# Side-chain swaps in a minibinder for a mycobacterial PE domain-containing protein

Target, a PE domain-containing protein from Mycobacterium (possibly a single domain of it): MGQDDRSLVDLTRQMGGWLSANPTQLHLNDALVTTFLGEVDAAQAMLASQLNGADGLHTWLASASVGTFESAVATRDHLQDDIREFITAVHQFHKYLNAVHAATDAARKNIQALDTPGG

Starting binder, a 69-residue minibinder: MSEEEIRERLKAALPYFKRLKRILRESMSKIEELIKELFSDEAVESFREKSKDVKEPLESIIDFLERRI

Co-folded model of the target and the binder:
């Protein structure tokens, strides 16, 4: 498991534990949890939209004919590498936000299930 | 493509990435406020550290473009 994977698992567990440790606060904050999950979803949608722009620029740079002028080639190559790194980082952050969303939602449901033991 | 044409394209790309940096900062700030209300200051710091994974490459792109323009 890599450094990023371990950190994601730790944060996800912490978020679940934090919600479980405050059950009376969670009951009063259901609307706030819903708002939080909505903002996470909005951030993911925003990032997905911006990835299309970054992909377009990366493709444009890859297809551009810069000739044999060495500084122009080096500039294009450097920028392409940086854009690729950014795109990769955004994909990893999407995975992190998905985990946060899933863990928060599961923690809320678990607490709500404990509040209905009559089954 | 001439060096001037490349520089013009880089000049056009810079505002896009600066706008993205602003939008990202605003979105992350909203999430941080909610994490603080729902969880703790420690959770906020964990989120900030993770969000640096996206912010730092974006800063590198902007810095590179500003040096080349």
């Amino acid at each position: 498991m890599g450094q990023d994977d371990r950190s994601l698992v730790d944060l996800t567990r912490q978020m679940g534990g934090w919600l479980s440790a405050n059950p009376t606060q969670l009951h009063l904050n259901d609307a706030l949890v819903t708002t939080f999950l909505g903002e996470v979803d909005a951030a993911q949608a925003m990032l997905a939209s911006q990835l299309n722009g970054a992909d377009g620029l990366h493709t444009w740079l890859a297809s551009a004919s810069v000739g044999t002028f060495e500084s122009a080639v080096a500039t294009r190559d450097h920028l392409q590498d940086d854009i690729r790194e950014f795109i990769t980082a955004v994909h990893q952050f999407h995975k992190y936000l998905n985990a946060v969303h899933a863990a928060t939602d599961a923690a809320r449901k678990n607490i709500q299930a404990l509040d209905t033991p009559g089954g | 493509m001439s060096e001037e044409e490349i520089r013009e394209r880089l000049k056009a790309a810079l505002p896009y990435f600066k706008r993205l940096k602003r939008i990202l900062r605003e979105s992350m700030s909203k999430i941080e406020e909610l994490i603080k209300e729902l969880f703790s200051d420690e959770a906020v710091e964990s989120f900030r550290e993770k969000s640096k994974d996206v912010k730092e490459p974006l800063e590198s792109i902007i810095d590179f473009l500003e040096r080349r323009i």

The site was a long, mostly helical and largely hydrophobic surface. The binder's first helix ran from target W60 and L57, past Q50 and M46, to F36 and L32. After a loop beside target W18, its second helix returned along Y96, F93, F86 and L79.

Nothing here was measured: all structures and binding effects were computed. Each trial changed the parent sequence, meaning the best binder up to that point.

## Trial 1: F64Y

F64Y was predicted to bind about as strongly as the parent sequence. On the binder's second helix, both rings lay against target T75, H78 and L79, so the added hydroxyl seemed to be tolerated without contributing. The swap was not kept.

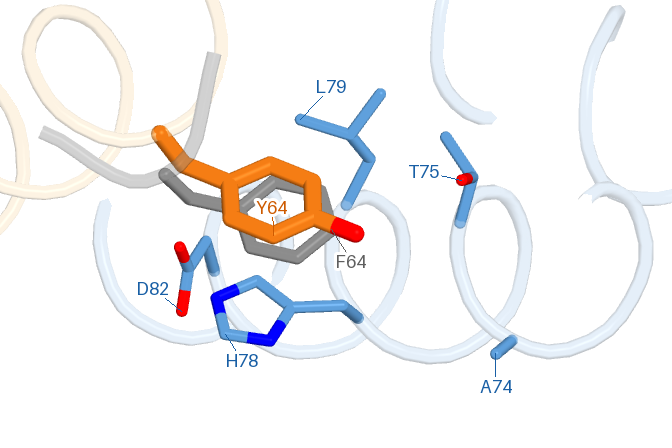
Binder swap F64Y near target T75, H78 and L79, with the old side chain gray, the new one orange and target residues blue. These views use one predicted model apiece and draw its polar contacts as dashes; the discussion ignores those that don't recur across predictions.

## Trial 2: L20I

L20I probably left the binder holding the target just as tightly. Midway along the first helix, leucine had touched target Q50 and F86, whereas isoleucine reached only Q50. That contact with F86 appeared dispensable, and the parent sequence stayed.

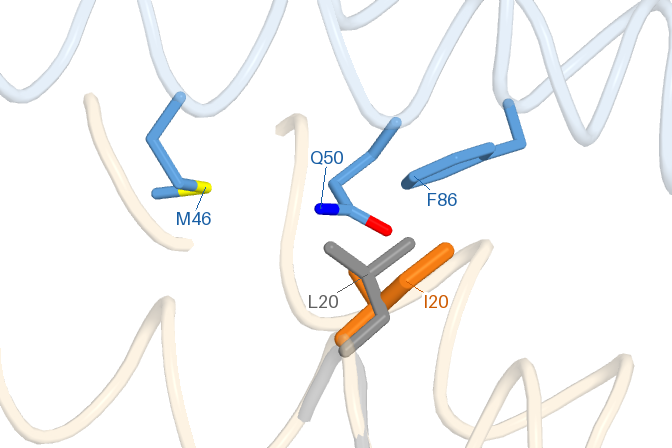
Binder swap L20I with target M46, Q50 and F86.

## Trial 3: A13I + I61K

A13I + I61K badly hurt predicted binding and was dropped. Binder A13 had rested on target L57, and binder I61 on target D82, I83 and F86. The variant had no reliable pose from which to read new contacts. Burying a lysine against I83 and F86 could be costly even with D82 nearby, but this trial alone could not separate the swaps.

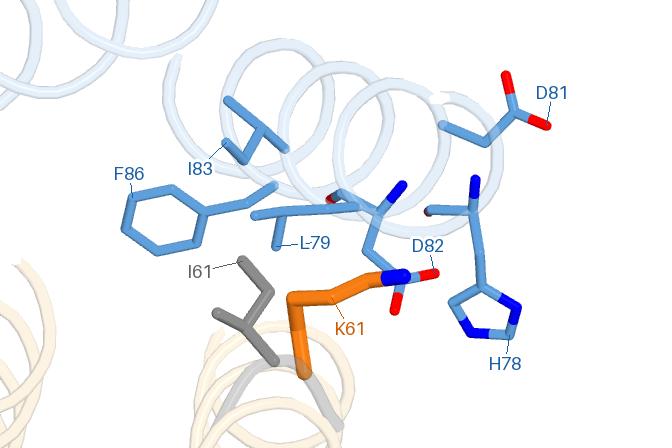
Binder swap I61K, laid onto the earlier design's pose, near target L79, D82, I83 and F86.

## Trial 4: E37Q

According to the prediction, E37Q bound much like the parent sequence. Late in the first helix, glutamate had only grazed target L32, while neutral glutamine settled against it. Elsewhere, binder F17 lost target I83, and binder Y16 traded a hydrogen bond to the target A54 backbone for packing on Q50. The swap was not kept.

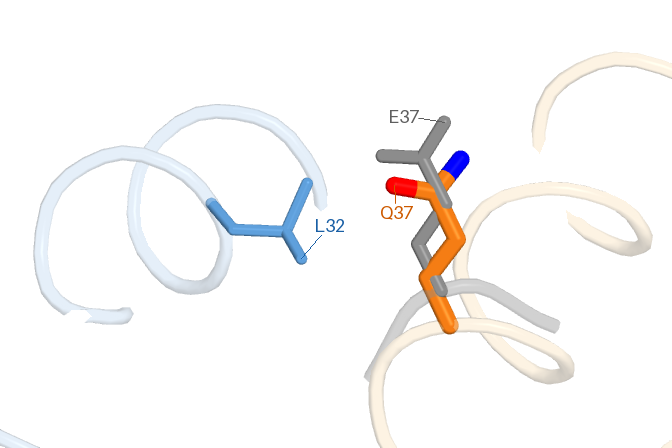
Binder swap E37Q beside target L32.

## Trial 5: L58Y

L58Y was computed to bind far more weakly than the parent sequence and was dropped. Tyrosine still met target F86, as leucine had, but neighbouring binder V54 lost that ring. New contacts from binder L24 to target M46 and L47 evidently did not compensate. A larger, partly polar side chain may have disturbed the second helix's fit, though the contacts hardly explained so large a loss.

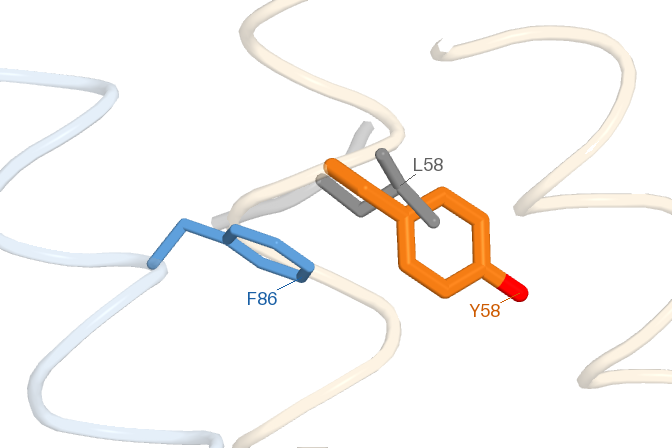
Binder swap L58Y beside target F86.

## Trial 6: A13I + S60K

A13I + S60K was expected to tighten binding, and it became the parent sequence. Binder I13 kept target L57 and extended to W60, while binder Y16 also gained L57. On the second helix, serine had scarcely reached target D82, but lysine formed salt bridges with D82 and E85.

Added hydrophobic packing and complementary charge were both plausible causes, and neither was isolated. Since A13I was acceptable here, I61K became the likely source of the loss in trial 3.

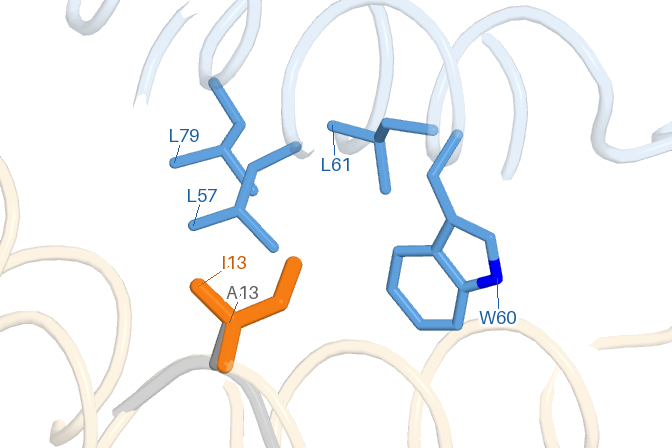
Binder swap A13I near target L57, W60, L61 and L79.

## Trial 7: I6Q + L58K

I6Q + L58K severely hurt modelled binding and was discarded. In the parent sequence, binder I6 touched target A72 and binder L58 touched target F86. No dependable pose emerged once both were polar. Together with L58Y, this suggested that position 58 was sensitive to replacement, although I6Q may have shared the cost.

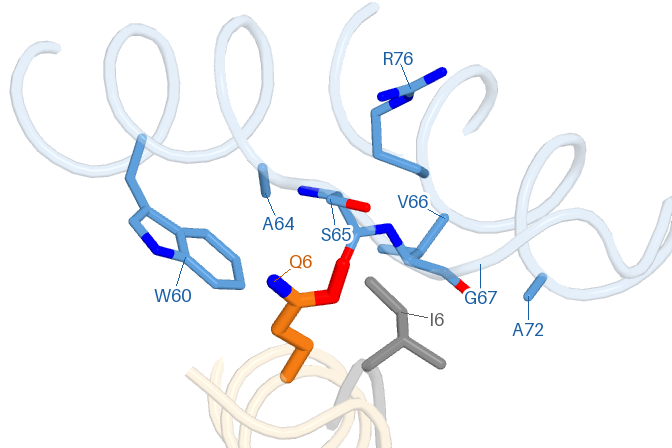
Binder swap I6Q near target W60, V66, A72 and R76.

## Trial 8: L10I + P57S

The L10I + P57S variant was predicted to bind no differently from the parent sequence and was not kept. Binder position 10 lost its contact with target T75, while S57 retained proline's contacts with target E85 and F86. Binder V54 shifted from target F86 to A89. Binder K60 lost its salt bridge to target D82, but binder D53 also moved away from the like charge of target D4, so these effects may have cancelled.

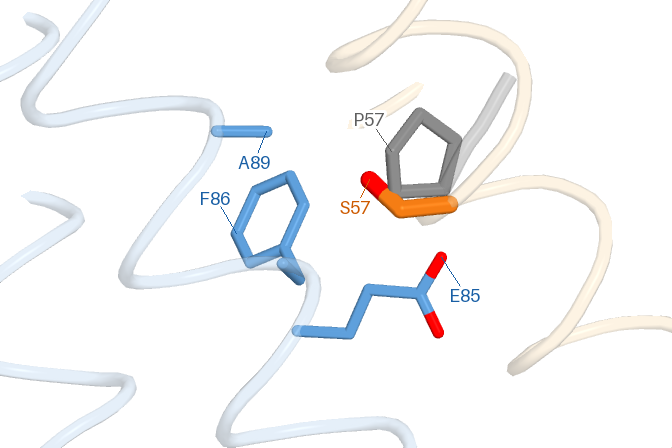
Binder swap P57S with target E85, F86 and A89.

## Trial 9: I35A

I35A was predicted to bind more strongly than the parent sequence and was carried forward. Isoleucine had pressed on target F36, whereas alanine only brushed W18 and F36. Around it, binder F39 exchanged target M15 for A21 and L26, and binder A43 gained target G17. Binder F47 lost target Y96, and binder S51 lost target F93.

The smaller side chain may have let the loop between the binder's helices settle more favorably. If so, the benefit came through its neighbours.

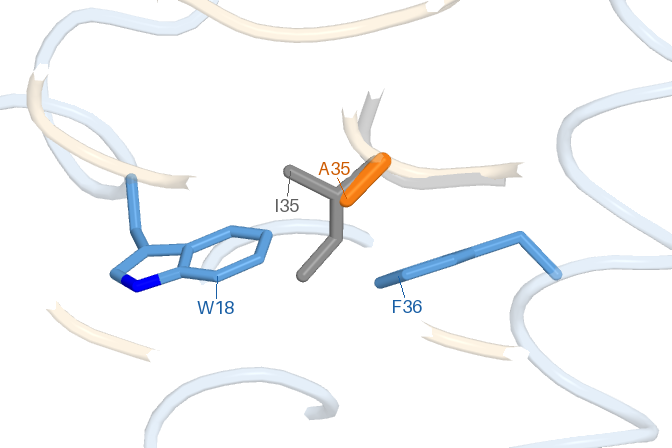
Binder swap I35A with target W18 and F36.

## Trial 10: I31N + A43S

I31N + A43S probably left the binder holding the target less tightly, and it was dropped. Binder I31 had covered target F36, E39 and V40. Asparagine kept E39 and hydrogen-bonded to the V40 backbone, but gave up the hydrophobic packing. Binder S43 kept target W18 and lost G17, while binder F39 moved from target A21 to L19. Polar groups seemed a poor trade in this region, though either swap could have been responsible.

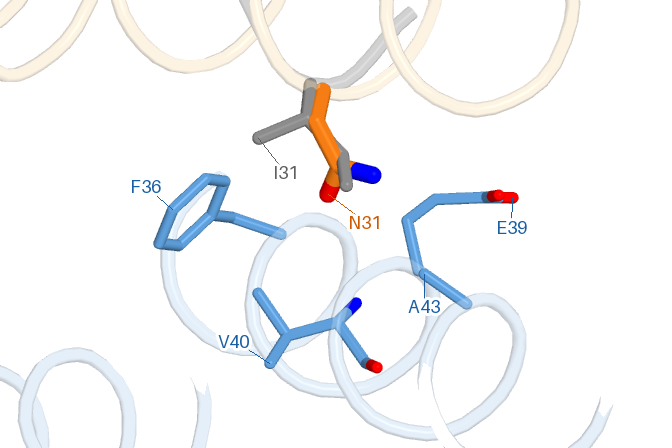
Binder swap I31N with target F36, E39, V40 and A43.

## Trial 11: K50Q + P57A

K50Q + P57A neither helped nor hurt computed binding and was not kept. Binder Q50 lay against target F93 and Y96 just as lysine had, suggesting that the side chain's length mattered more than its charge. Binder A57 retained target F86 but no longer reached E85.

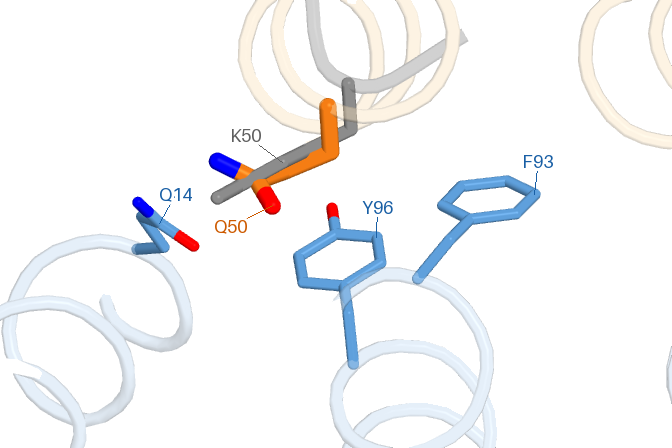
Binder swap K50Q with target Q14, F93 and Y96.

## Trial 12: E37F

According to the prediction, E37F bound about as well as the parent sequence, which stayed. Glutamate now touched target L32, but phenylalanine found no consistent partner. Along with E37Q, this suggested a peripheral position where added hydrophobicity offered little.

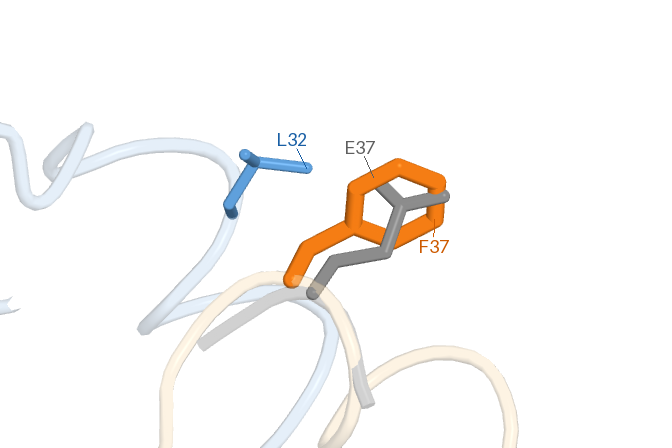
Binder swap E37F near target L32.

## Trial 13: E3L + F64Y

E3L + F64Y was modelled as binding about as strongly as the parent sequence. Near the binder's N-terminus, glutamate had skimmed target S71, while leucine met A72. Binder Y64 kept target T75 and H78 but this time lost L79. These small changes at the end of the site gave no net benefit and were not kept.

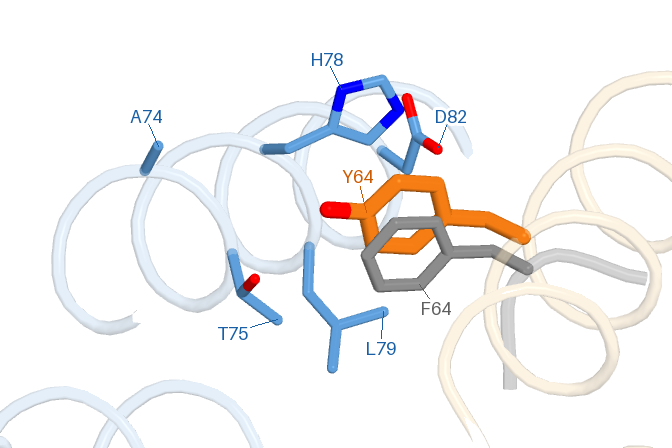
Binder swap F64Y with target T75, H78, L79 and D82.

## Trial 14: Y16N + A35R

Y16N + A35R was expected to leave binding far looser and was discarded. Binder Y16 had hydrogen-bonded to the side chain and backbone of target Q50 and touched L57, while the shorter asparagine hardly reached Q50. Binder R35 left target W18 and F36 and only grazed Y96. Binder F17 also lost target L57, and binder L34 lost target E39.

A long, charged residue where alanine had been favored may have displaced the binder, but the effect of Y16N could not be separated out.

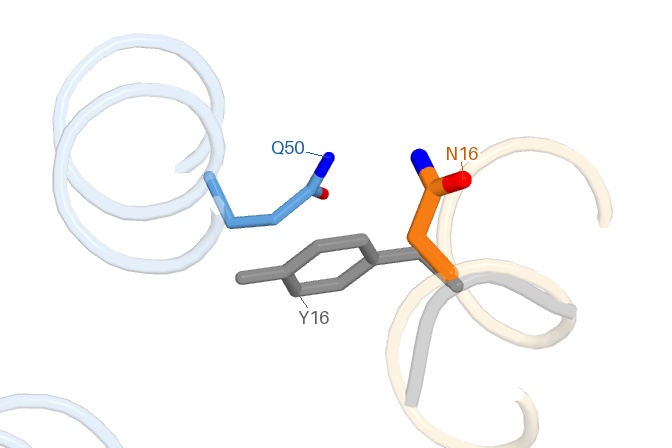
Binder swap Y16N near target Q50, with the old binder laid onto the new pose.

## Trial 15: I6W + M28F

I6W + M28F helped predicted binding and became the parent sequence. Binder I6 had sat loosely near target V66, A72 and T75. Tryptophan spread across W60, L61, V66, T75 and R76, a mostly hydrophobic pocket suited to a broad ring. Binder F28 kept methionine's contact with target F93, while binder L24 gained target M46 and binder S51 regained target F93.

Filling the pocket was the more visible change, but the gain belonged to the pair, as neither swap was tried alone.

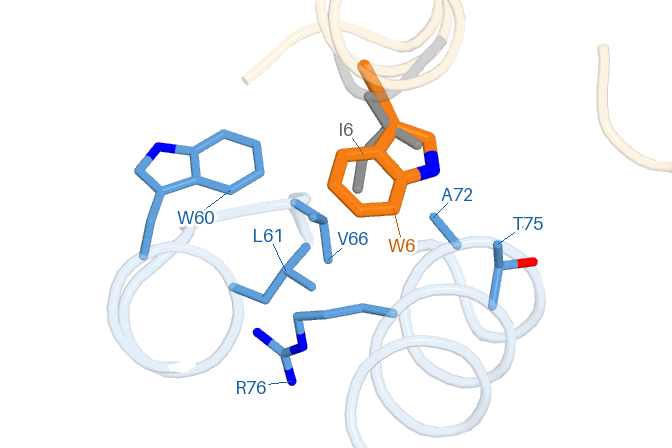
Binder swap I6W among target W60, L61, V66, A72, T75 and R76.

## Trial 16: R9V + S46D

The R9V + S46D variant was computed to bind much like the parent sequence and was not kept. Binder V9 touched target W60 as arginine had, so that contact apparently needed no charge. Binder D46 kept serine's hydrogen bond to target Y96 and added packing there, but lost the bond to the target Q14 backbone. Binder V54 also lost target V90.

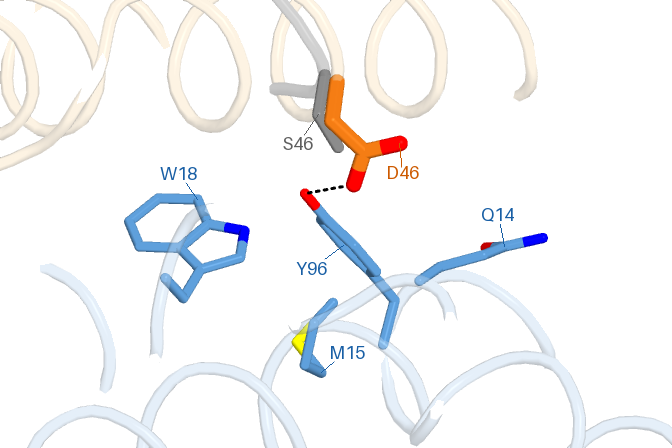
Binder swap S46D with target Q14, M15, W18 and Y96.

## Trial 17: S27G + L38F

S27G + L38F was predicted to bind more weakly than the parent sequence and was dropped. Glycine removed binder S27's faint contacts with target A43 and M46. Binder F38 kept target L32, V33 and F36 but lost leucine's contacts with L26 and N29. Binder F39 returned from target A21 and L26 to M15, reversing its shift in trial 9.

The rigid ring may have unsettled the loop, or glycine may have destabilized the first helix.

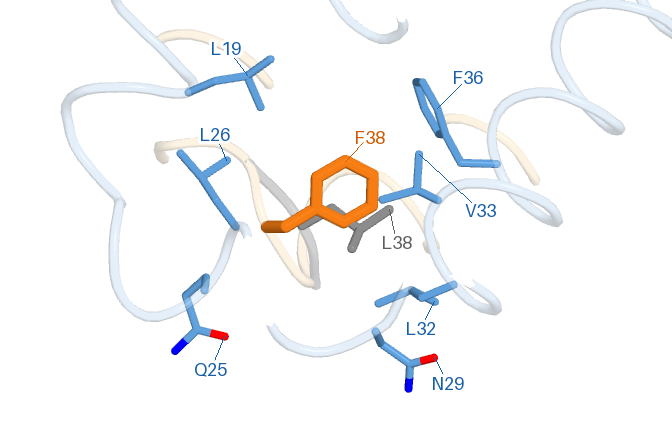
Binder swap L38F near target L26, N29, L32, V33 and F36.

## Trial 18: Y16I + K50R

Y16I + K50R probably left binding just as tight, and the parent sequence stayed. Binder I16 lost tyrosine's hydrogen bonds to target Q50 and had no regular contact. Binder R50 matched lysine against target Q14, F93 and Y96.

Unless arginine compensated, the bonds from Y16 were dispensable. That cast more suspicion on A35R in trial 14, although asparagine at position 16 might have carried its own penalty.

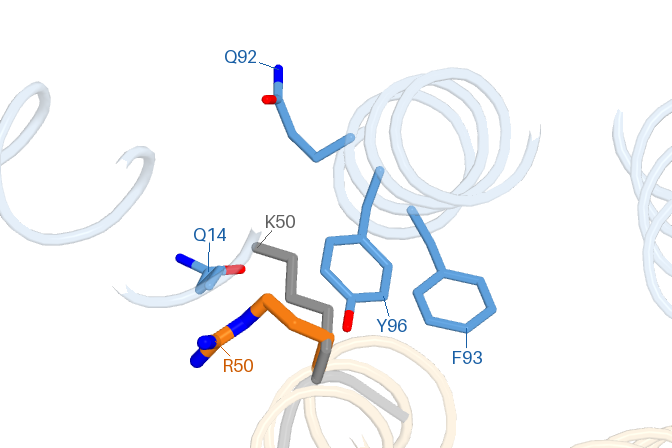
Binder swap K50R with target Q14, Q92, F93 and Y96.

## Trial 19: L20S + P57A

L20S + P57A neither helped nor hurt modelled binding and was not kept. Binder S20 replaced leucine's packing on target Q50 and F86 with a hydrogen bond to Q50. Binder A57 again kept only target F86. Binder L24 shifted from target M46 to L47 and Q50, and binder S27 took up M46, perhaps offsetting the smaller side chains.

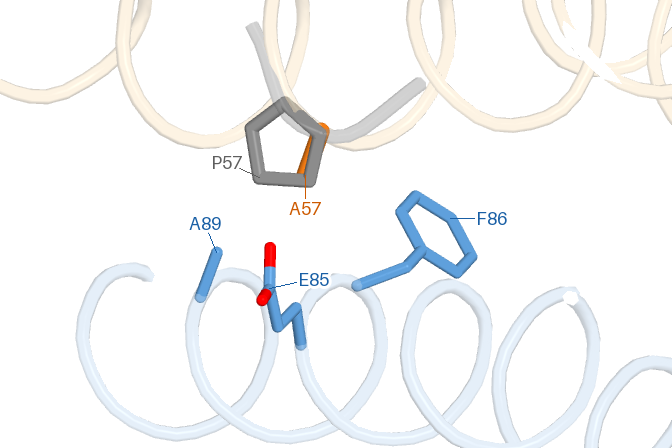
Binder swap P57A with target E85, F86 and A89.

## The final design

The best design came from trial 15 and carried I6W, A13I, M28F, I35A and S60K. It was predicted to bind far better than the starting binder, with a confidently modelled interface.

Final binder: MSEEEWRERLKAILPYFKRLKRILRESFSKIEELAKELFSDEAVESFREKSKDVKEPLEKIIDFLERRI

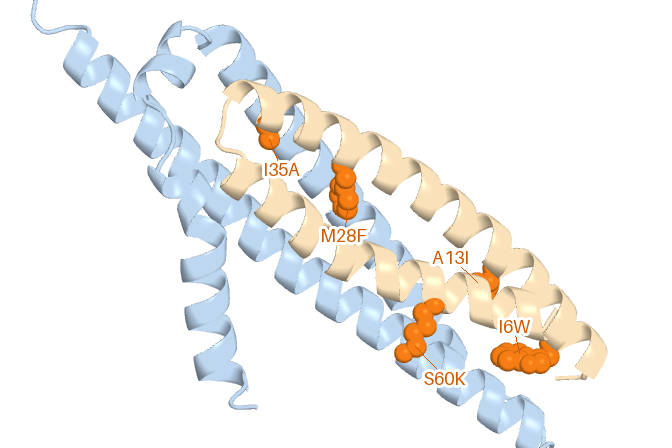
The whole final complex, with the target pale blue, the binder pale orange and side chains that differ from the start as orange spheres.

## What this target wants from a binder

The predictions favored hydrophobic coverage along the whole site. At one end, that meant a broad aromatic at binder position 6, in the pocket around target W60, L61 and V66, and isoleucine at 13 against target L57. Further along, they favored phenylalanine at binder 28 on target F93 and lysine at binder 60 beside target D82 and E85. These four swaps arrived in pairs, so their individual worth remained uncertain.

Binder L58 and I61, against target F86 and I83, appeared best kept aliphatic. Tyrosine at 58 was strongly disfavored, as were the variants with lysine at either position. Positive charge seemed to suit the acidic rim but not the hydrophobic core beside it.

Near target W18 and F36, the predictions favored alanine at binder 35, the only gain traced to a single swap, with binder I31, L38, F39 and A43 retained around it. Variants that added bulk or polarity to this cluster fared worse, though each carried two swaps.

Binder positions 3, 9, 10, 20, 37, 46, 50, 57 and 64 accepted the replacements tried, and 16 accepted isoleucine. They offered room for variation but no predicted gain in binding.